The target was a DUF1273 domain-containing protein from Bacillota, possibly just one domain of the full protein. The binding site centered on a loop running into a helix, with small and nonpolar residues in the middle and several arginines around the rim.

Target sequence: MRKTCALTGHRELSPDFDKNTLYDRLEEMIRSGCDRFLCGMAAGFDLAALECLVDLREKYRITLVACVPYLGQERGFPEPEKERYRRLMGMCDEKVILAGRYEAGCLLLRNRYMAVRADVVLAYCERGHGGTAYTVRYAQQHGVPVEFVKFHQKKED

Starting minibinder, 65 residues: QMSVKEALEKFTAEELQEIVDELKFQLRSGALSQREYQRYRAMKRRYELALYYARNPEVRRANDQ

This is the structural model for those sequences.
């Protein structure tokens, strides 16, 4: 049964971020039936998740879709992140580019595009405001389930 | 280029807030040329006005007449 998972998360990763936890969570999503992943290609969570998914291709047949808000999205990234962006973009199976240059609202529209085409959203969201929180609420309002990834365990153990 | 009226027809107050916040982020990035900076600043002003009207419908109705 084919399911599409959209990824949403913060551009800045907390000090508690753990790529192995993210890898394991993404593998759980694959095993639950997700074989198509929509990635917004933003710095932070998006690129980290996409790296994990590229590694998971060694074990699973999955489709990676880059959902780019505007041409040149990576221009403001630090140079190592620009290289990371370009490498990962070259590994995606499909690309959707929503605008030819930055326009007001293009990131919002990219997030809406992804949410309404997903069967489930996997979210790294630690705040009640901002673009990630909006995307979570938008998905929920449109009947798309949202699952969360957390990187900090409660004490005990 | 979207007008204030078109922005109000297309976006909710919450969505307008997200657009304004993203424009603020872009303007602080240091990656914009001088021309781009002025363009983004003009966009931010228009969306701030739209957001103000979305949150103050009495003012919006007065200006629509």
């Amino acid at each position: 049964m084919r399911k599409t998972c959209a990824l949403t998360g913060h551009r800045e990763l907390s000090p508690d971020f753990d790529k192995n936890t993210l890898y394991d969570r993404l593998e759980e999503m694959i095993r639950s039936g997700c074989d198509r992943f929509l990635c917004g290609m933003a710095a932070g969570f998006d690129l980290a998740a996409l790296e994990c998914l590229v590694d998971l291709r060694e074990k699973y047949r999955i489709t990676l879709v880059a959902c780019v808000p505007y041409l040149g999205q990576e221009r403001g990234f630090p140079e190592p992140e620009k290289e990371r962006y370009r490498r990962l973009m070259g590994m995606c199976d499909e690309k959707v580019i929503l605008a030819g240059r930055y326009e007001a609202g293009c990131l919002l529209l990219r997030n809406r595009y992804m949410a309404v085409r997903a069967d489930v959203v996997l979210a790294y969201c630690e705040r009640g405001h901002g673009g990630t929180a909006y995307t979570v609420r938008y998905a929920q309002q449109h009947g798309v389930p949202v699952e969360f990834v957390k990187f900090h365990q409660k004490k005990e153990d | 280029q979207m007008s204030v009226k078109e922005a109000l027809e297309k976006f909710t107050a919450e969505e307008l807030q997200e657009i304004v916040d993203e424009l603020k982020f872009q303007l602080r990035s240091g990656a914009l040329s001088q021309r781009e900076y002025q363009r983004y600043r003009a966009m931010k002003r228009r969306y701030e006005l739209a957001l103000y009207y979305a949150r103050n419908p009495e003012v919006r109705r007065a200006n629509d007449q």

The binder's second and third helices lay against the target's R101 to L108 stretch, flanked by target residues R11, R75, R112, Y134 and R137. All structures and outcomes here are computed predictions, and none was checked by experiment. Each mutant was built on and compared with the reference, meaning the best design up to that point. Edits always name binder residues.

## Mutant 1: L23I

L23, in the binder's second helix, rested against target Y102. Changing it to isoleucine was predicted to strengthen binding, and this became the reference. I23 kept Y102 and also reached target A104, so the branched side chain probably fitted this patch better. Binder E22 also traded its salt bridge with target R11 for hydrogen bonds to Y102 and the G105 backbone.

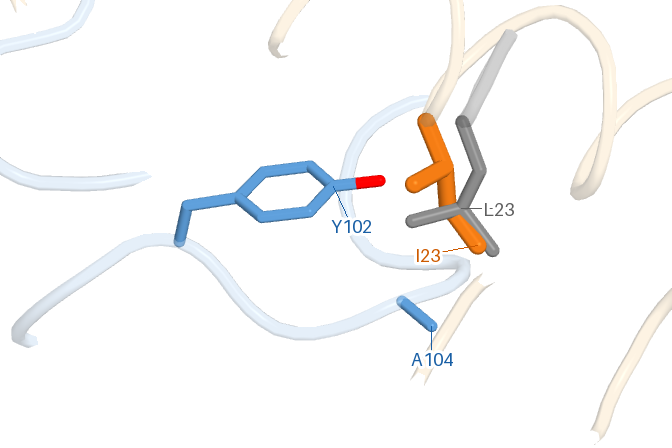
L23I beside target Y102 and A104, with the old side chain gray, the new one orange and target residues blue. The close-ups each come from a single predicted structure, whose polar contacts are dashed; a bond that most other predictions lack is treated as absent in the text.

## Mutant 2: E22Q/E36T

In the second helix, E22 hydrogen-bonded to target Y102 and the backbone of G105, L107 and L108. In the third, E36 formed a salt bridge with target R75. Predicted binding was greatly reduced by the pair. Q22 still touched L107 but hydrogen-bonded to target R11 instead, while T36 only grazed R75. Two charged anchors had gone at once, and either could have mattered.

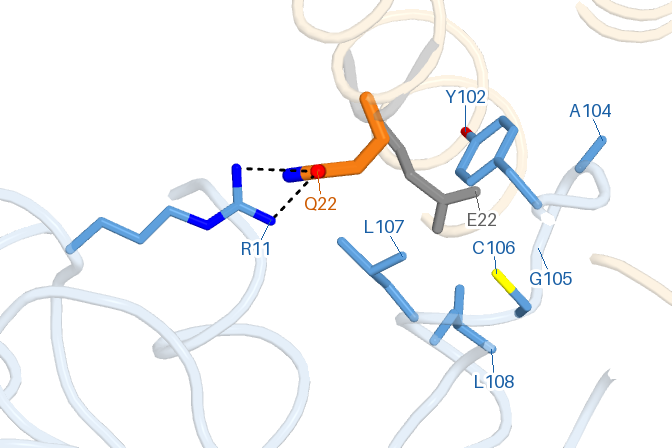
E22Q with target R11, Y102 and A104 to L108.

## Mutant 3: E18N/E22F

E18, a helical turn from E22 and its hydrogen-bond network, lay against target G130 and Y134 and bonded to the G131 backbone. This mutant underperformed badly in silico, and no reliable bound arrangement emerged. Phenylalanine cannot replace glutamate's hydrogen bonds, and asparagine may have been too short, but the two effects could not be separated.

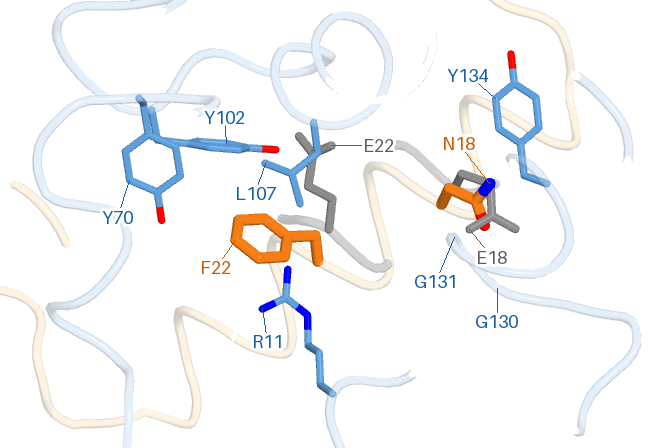
E18N/E22F with target residues including Y102, L107, G131 and Y134.

## Mutant 4: R39K

R39, in the third helix, sat close to another positive charge, target R101. With lysine there, predicted binding was essentially unchanged, and the reference stayed. K39 was also near R101, so any repulsion presumably persisted.

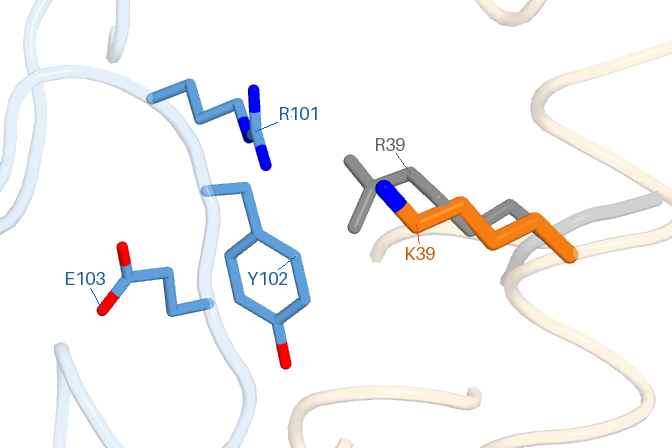
R39K near target R101, Y102 and E103.

## Mutant 5: E22Q

This time the only edit was at E22, the partner of target Y102 and the G105, L107 and L108 backbone. The predicted effect was negative. Q22 touched L107 but made none of those hydrogen bonds. A carboxylate suits the exposed backbone NH groups at the start of a helix, and a neutral amide was probably a poor substitute. The loss was smaller than in mutant 2, suggesting that E36T had added a cost there.

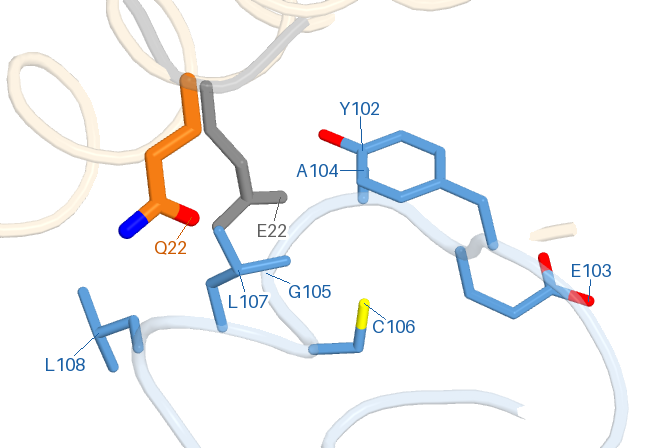
E22Q against target residues Y102 to L108.

## Mutant 6: E15V/Y47L

E15, in the second helix, touched target L108, formed a salt bridge with R112 and hydrogen-bonded to Y134. Y47, in the third, covered target A104. Together the edits were predicted to weaken binding sharply, leaving no trustworthy placement of the binder. Valine cannot make E15's polar bonds and leucine has less reach than tyrosine, so both were plausible causes.

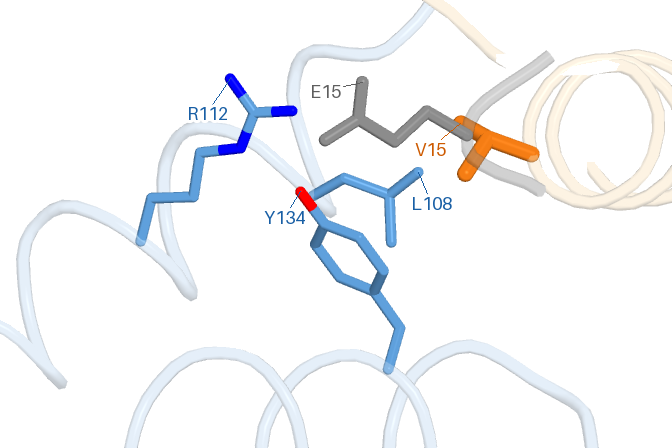
E15V with target L108, R112 and Y134.

## Mutant 7: V59A

V59, in the binder's fourth helix, had no persistent contact with the target. The alanine mutant outperformed the reference in silico and replaced it, now carrying L23I/V59A. A59 made no steady contact either, so the interface did not explain the gain. Alanine's greater preference for helices is one possibility.

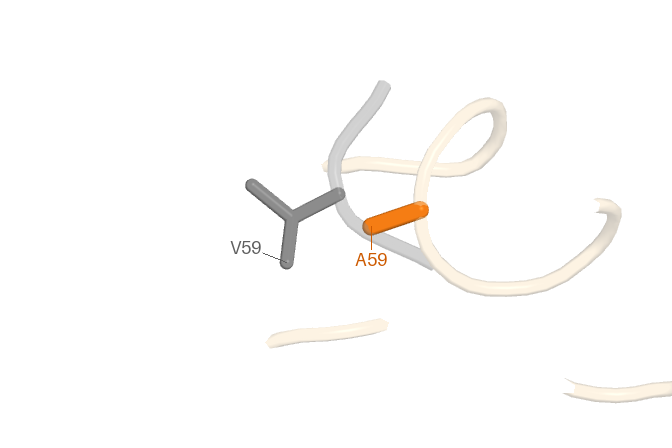
V59A, with no target residue close enough to be drawn.

## Mutant 8: Q1N/E14K

Q1, at the binder's N-terminus, had no regular partner, while E14 in the second helix lay on target Y134 and paired with R137. Predicted binding was reduced. N1 merely brushed target E103, K14 lost both contacts, and binder E22 shifted toward target R11. Reversing the charge beside R137 was the likelier cause, though it was not tried alone.

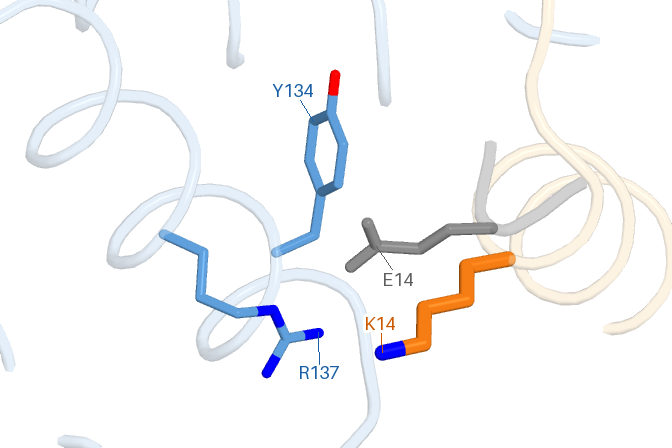
E14K near target Y134 and R137.

## Mutant 9: E22S

Serine replaced E22, which had bridged target Y102 and the backbone around G105 to L108. The predicted effect was strongly negative. S22 hardly reached Y102 or L107, and binder I23 lost contact with target A104. Serine lacked glutamate's length as well as its charge, which may be why it fared worse than glutamine.

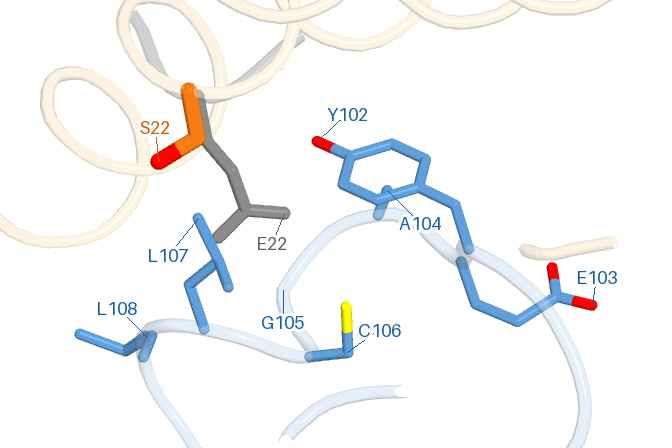
E22S against target residues Y102 to L108.

## Mutant 10: E15V/F25E

E15 engaged target L108, R112 and Y134, while F25, further along the same helix, leaned on target R11. This combination was predicted to weaken binding greatly. E25 formed a salt bridge with R11, but V15 only skimmed L108 and Y134, and binder E14 and E18 both lost their packing on Y134. Both mutants containing E15V had done poorly, which cast suspicion on it, although losing the F25 ring could also have hurt.

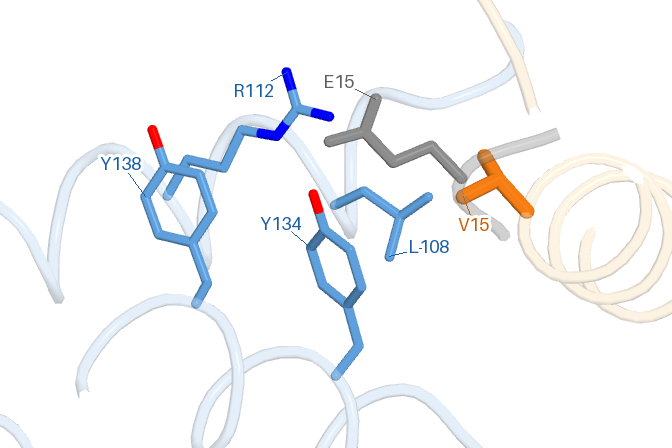
E15V with target L108, R112, Y134 and Y138.

## Mutant 11: R28K

R28, in the second helix, made no lasting target contact. Lysine left predicted binding about the same and was not kept. K28 also had no steady partner, consistent with a conservative swap outside the interface.

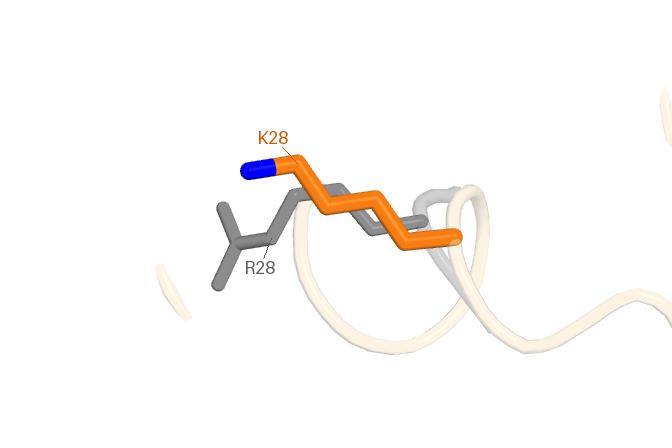
R28K, with no target residue near enough to show.

## Mutant 12: Y40F/Y47E

These two tyrosines of the third helix lay against the target loop, Y40 on Y102 and Y47 on A104. In silico the mutant underperformed by a wide margin, with no dependable model of the complex. Y40F removed only a hydroxyl, whereas Y47E put a charge against a nonpolar residue. The latter seemed more damaging, but the pair could not establish that.

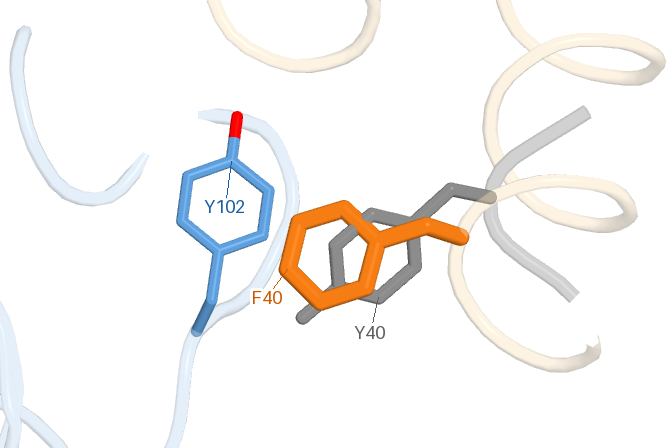
Y40F beside target Y102.

## Mutant 13: E22K

Lysine replaced E22 at its site between target Y102 and the G105, L107 and L108 backbone. Predicted binding was severely reduced, and the binder could not be placed with confidence. Lysine's positive group cannot accept hydrogen bonds from backbone NH groups. Like the other substitutions here, this pointed to a need for the carboxylate.

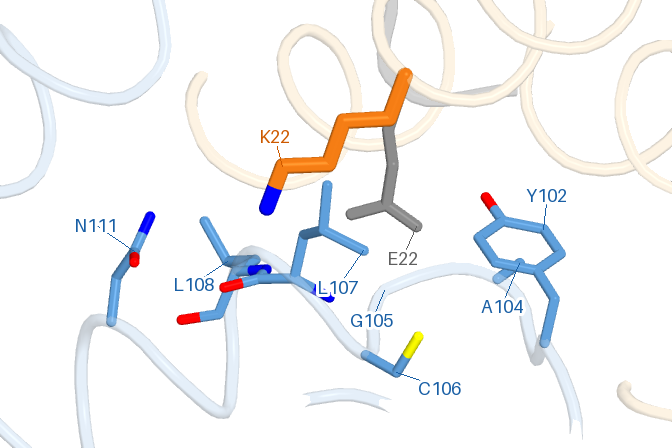
E22K laid onto the earlier design's pose, with target Y102, A104 to L108 and N111.

## Mutant 14: E15D/R39E

E15 contacted target L108, R112 and Y134, and R39 still faced the like charge of target R101. The predicted effect was positive, so both edits joined L23I/V59A in the reference. D15 no longer packed on Y134 but kept the hydrogen bond to it, the R112 salt bridge and the L108 contact. E39 formed a salt bridge with R101. Turning repulsion into attraction was an appealing explanation, but neither edit was isolated.

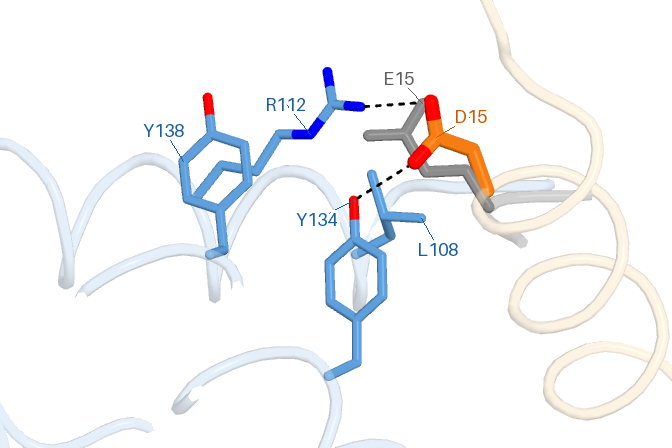
E15D with target L108, R112, Y134 and Y138.

## Mutant 15: E36A

E36 paired with target R75 at the rim of the site. Trimming it to alanine was predicted to weaken binding. A36 had no steady contact, so the lost salt bridge was the likely reason, in line with the apparent extra cost of E36T in mutant 2.

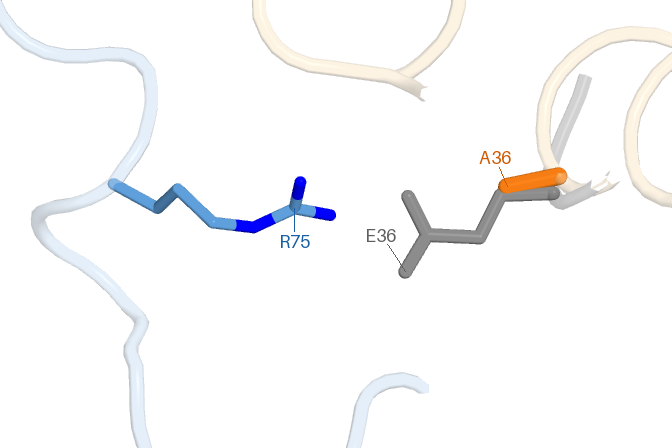
E36A near target R75.

## Mutant 16: D15R/E39D

D15 paired with target R112 and also contacted L108 and Y134, while E39 paired with target R101. The mutant heavily underperformed the reference in silico and gave no credible binding geometry. R15 would have faced another arginine, probably the main problem, though the shorter D39 may also have struggled to reach R101.

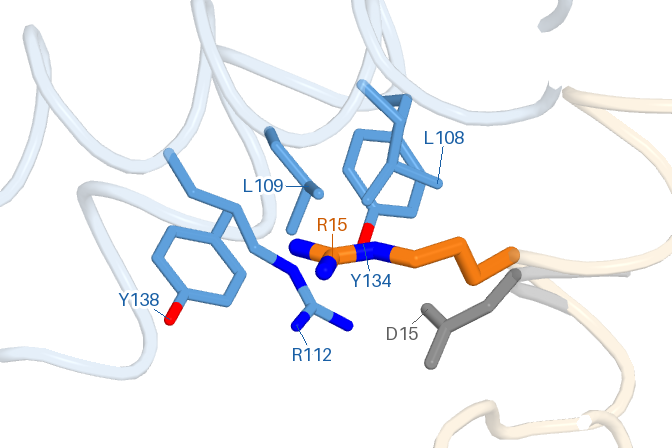
D15R laid onto the earlier design's pose, with target L108, L109, R112, Y134 and Y138.

## Mutant 17: L32I

L32, in the loop between the second and third helices, made only glancing contact with target R75. The predicted effect of isoleucine was neutral, and the edit was not adopted. I32 touched R75 just as lightly, so its shape probably mattered little.

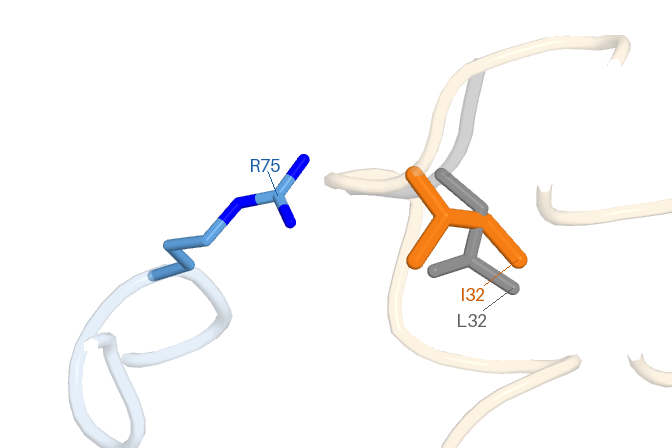
L32I near target R75.

## Mutant 18: Y47Q

Y47, the tyrosine covering target A104, was changed alone to glutamine. That was predicted to weaken binding drastically, and no convincing complex resulted. Leucine and glutamate here had accompanied similar losses, but this mutant isolated the position. The large aromatic ring seemed important, whether for covering A104 or for supporting the binder's own helices.

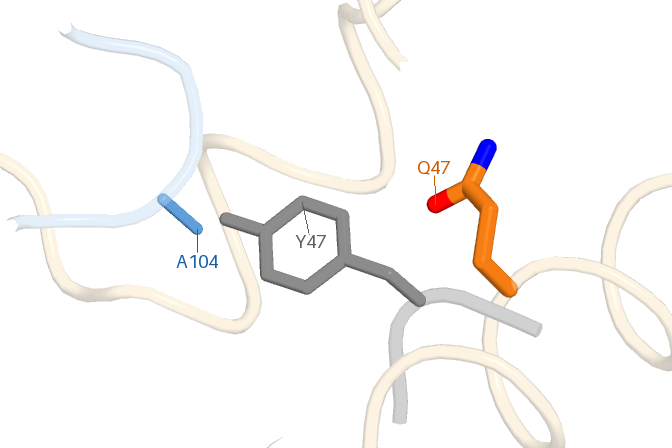
Y47Q laid onto the earlier design's pose, with target A104.

## What the predictions favor

The best design was mutant 14, carrying E15D/L23I/R39E/V59A. Its predicted binding was greatly improved over the start, and its interface was modelled with confidence.

Final sequence: QMSVKEALEKFTAEDLQEIVDEIKFQLRSGALSQREYQEYRAMKRRYELALYYARNPEARRANDQ

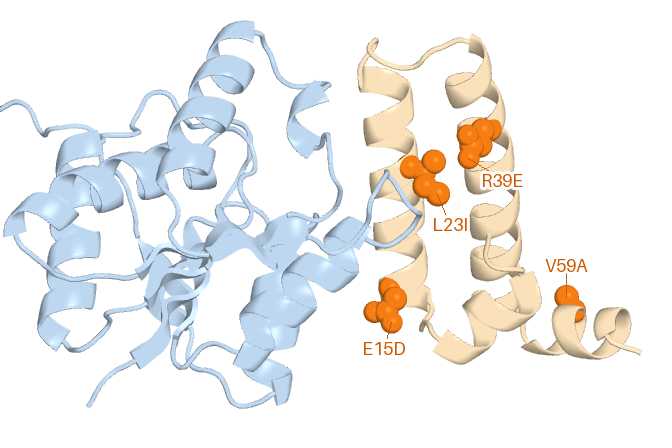
The whole final complex, with the target pale blue, the binder pale orange and side chains that differ from the start as orange spheres.

The predictions favored a nonpolar center over target Y102, A104 and G105, supplied by binder I19, I23, Y40, M43 and Y47. Isoleucine was preferred to leucine at 23, and no replacement tried for the ring at 47 held up. Beside this patch, binder E22 was best left as glutamate, bonding to target Y102 and the G105, L107 and L108 backbone.

Around the rim, the models favored acids facing the target's arginines: binder E14 with R137, D15 with R112, E36 with R75 and E39 with R101. Binder E18 added a hydrogen bond to the target's G131 backbone. Support was most direct for E36, since the other rim acids were only introduced or replaced in paired edits. On this evidence, the things to avoid were removing or reversing these negative charges, giving up the carboxylate at 22, and putting a smaller or polar side chain at 47.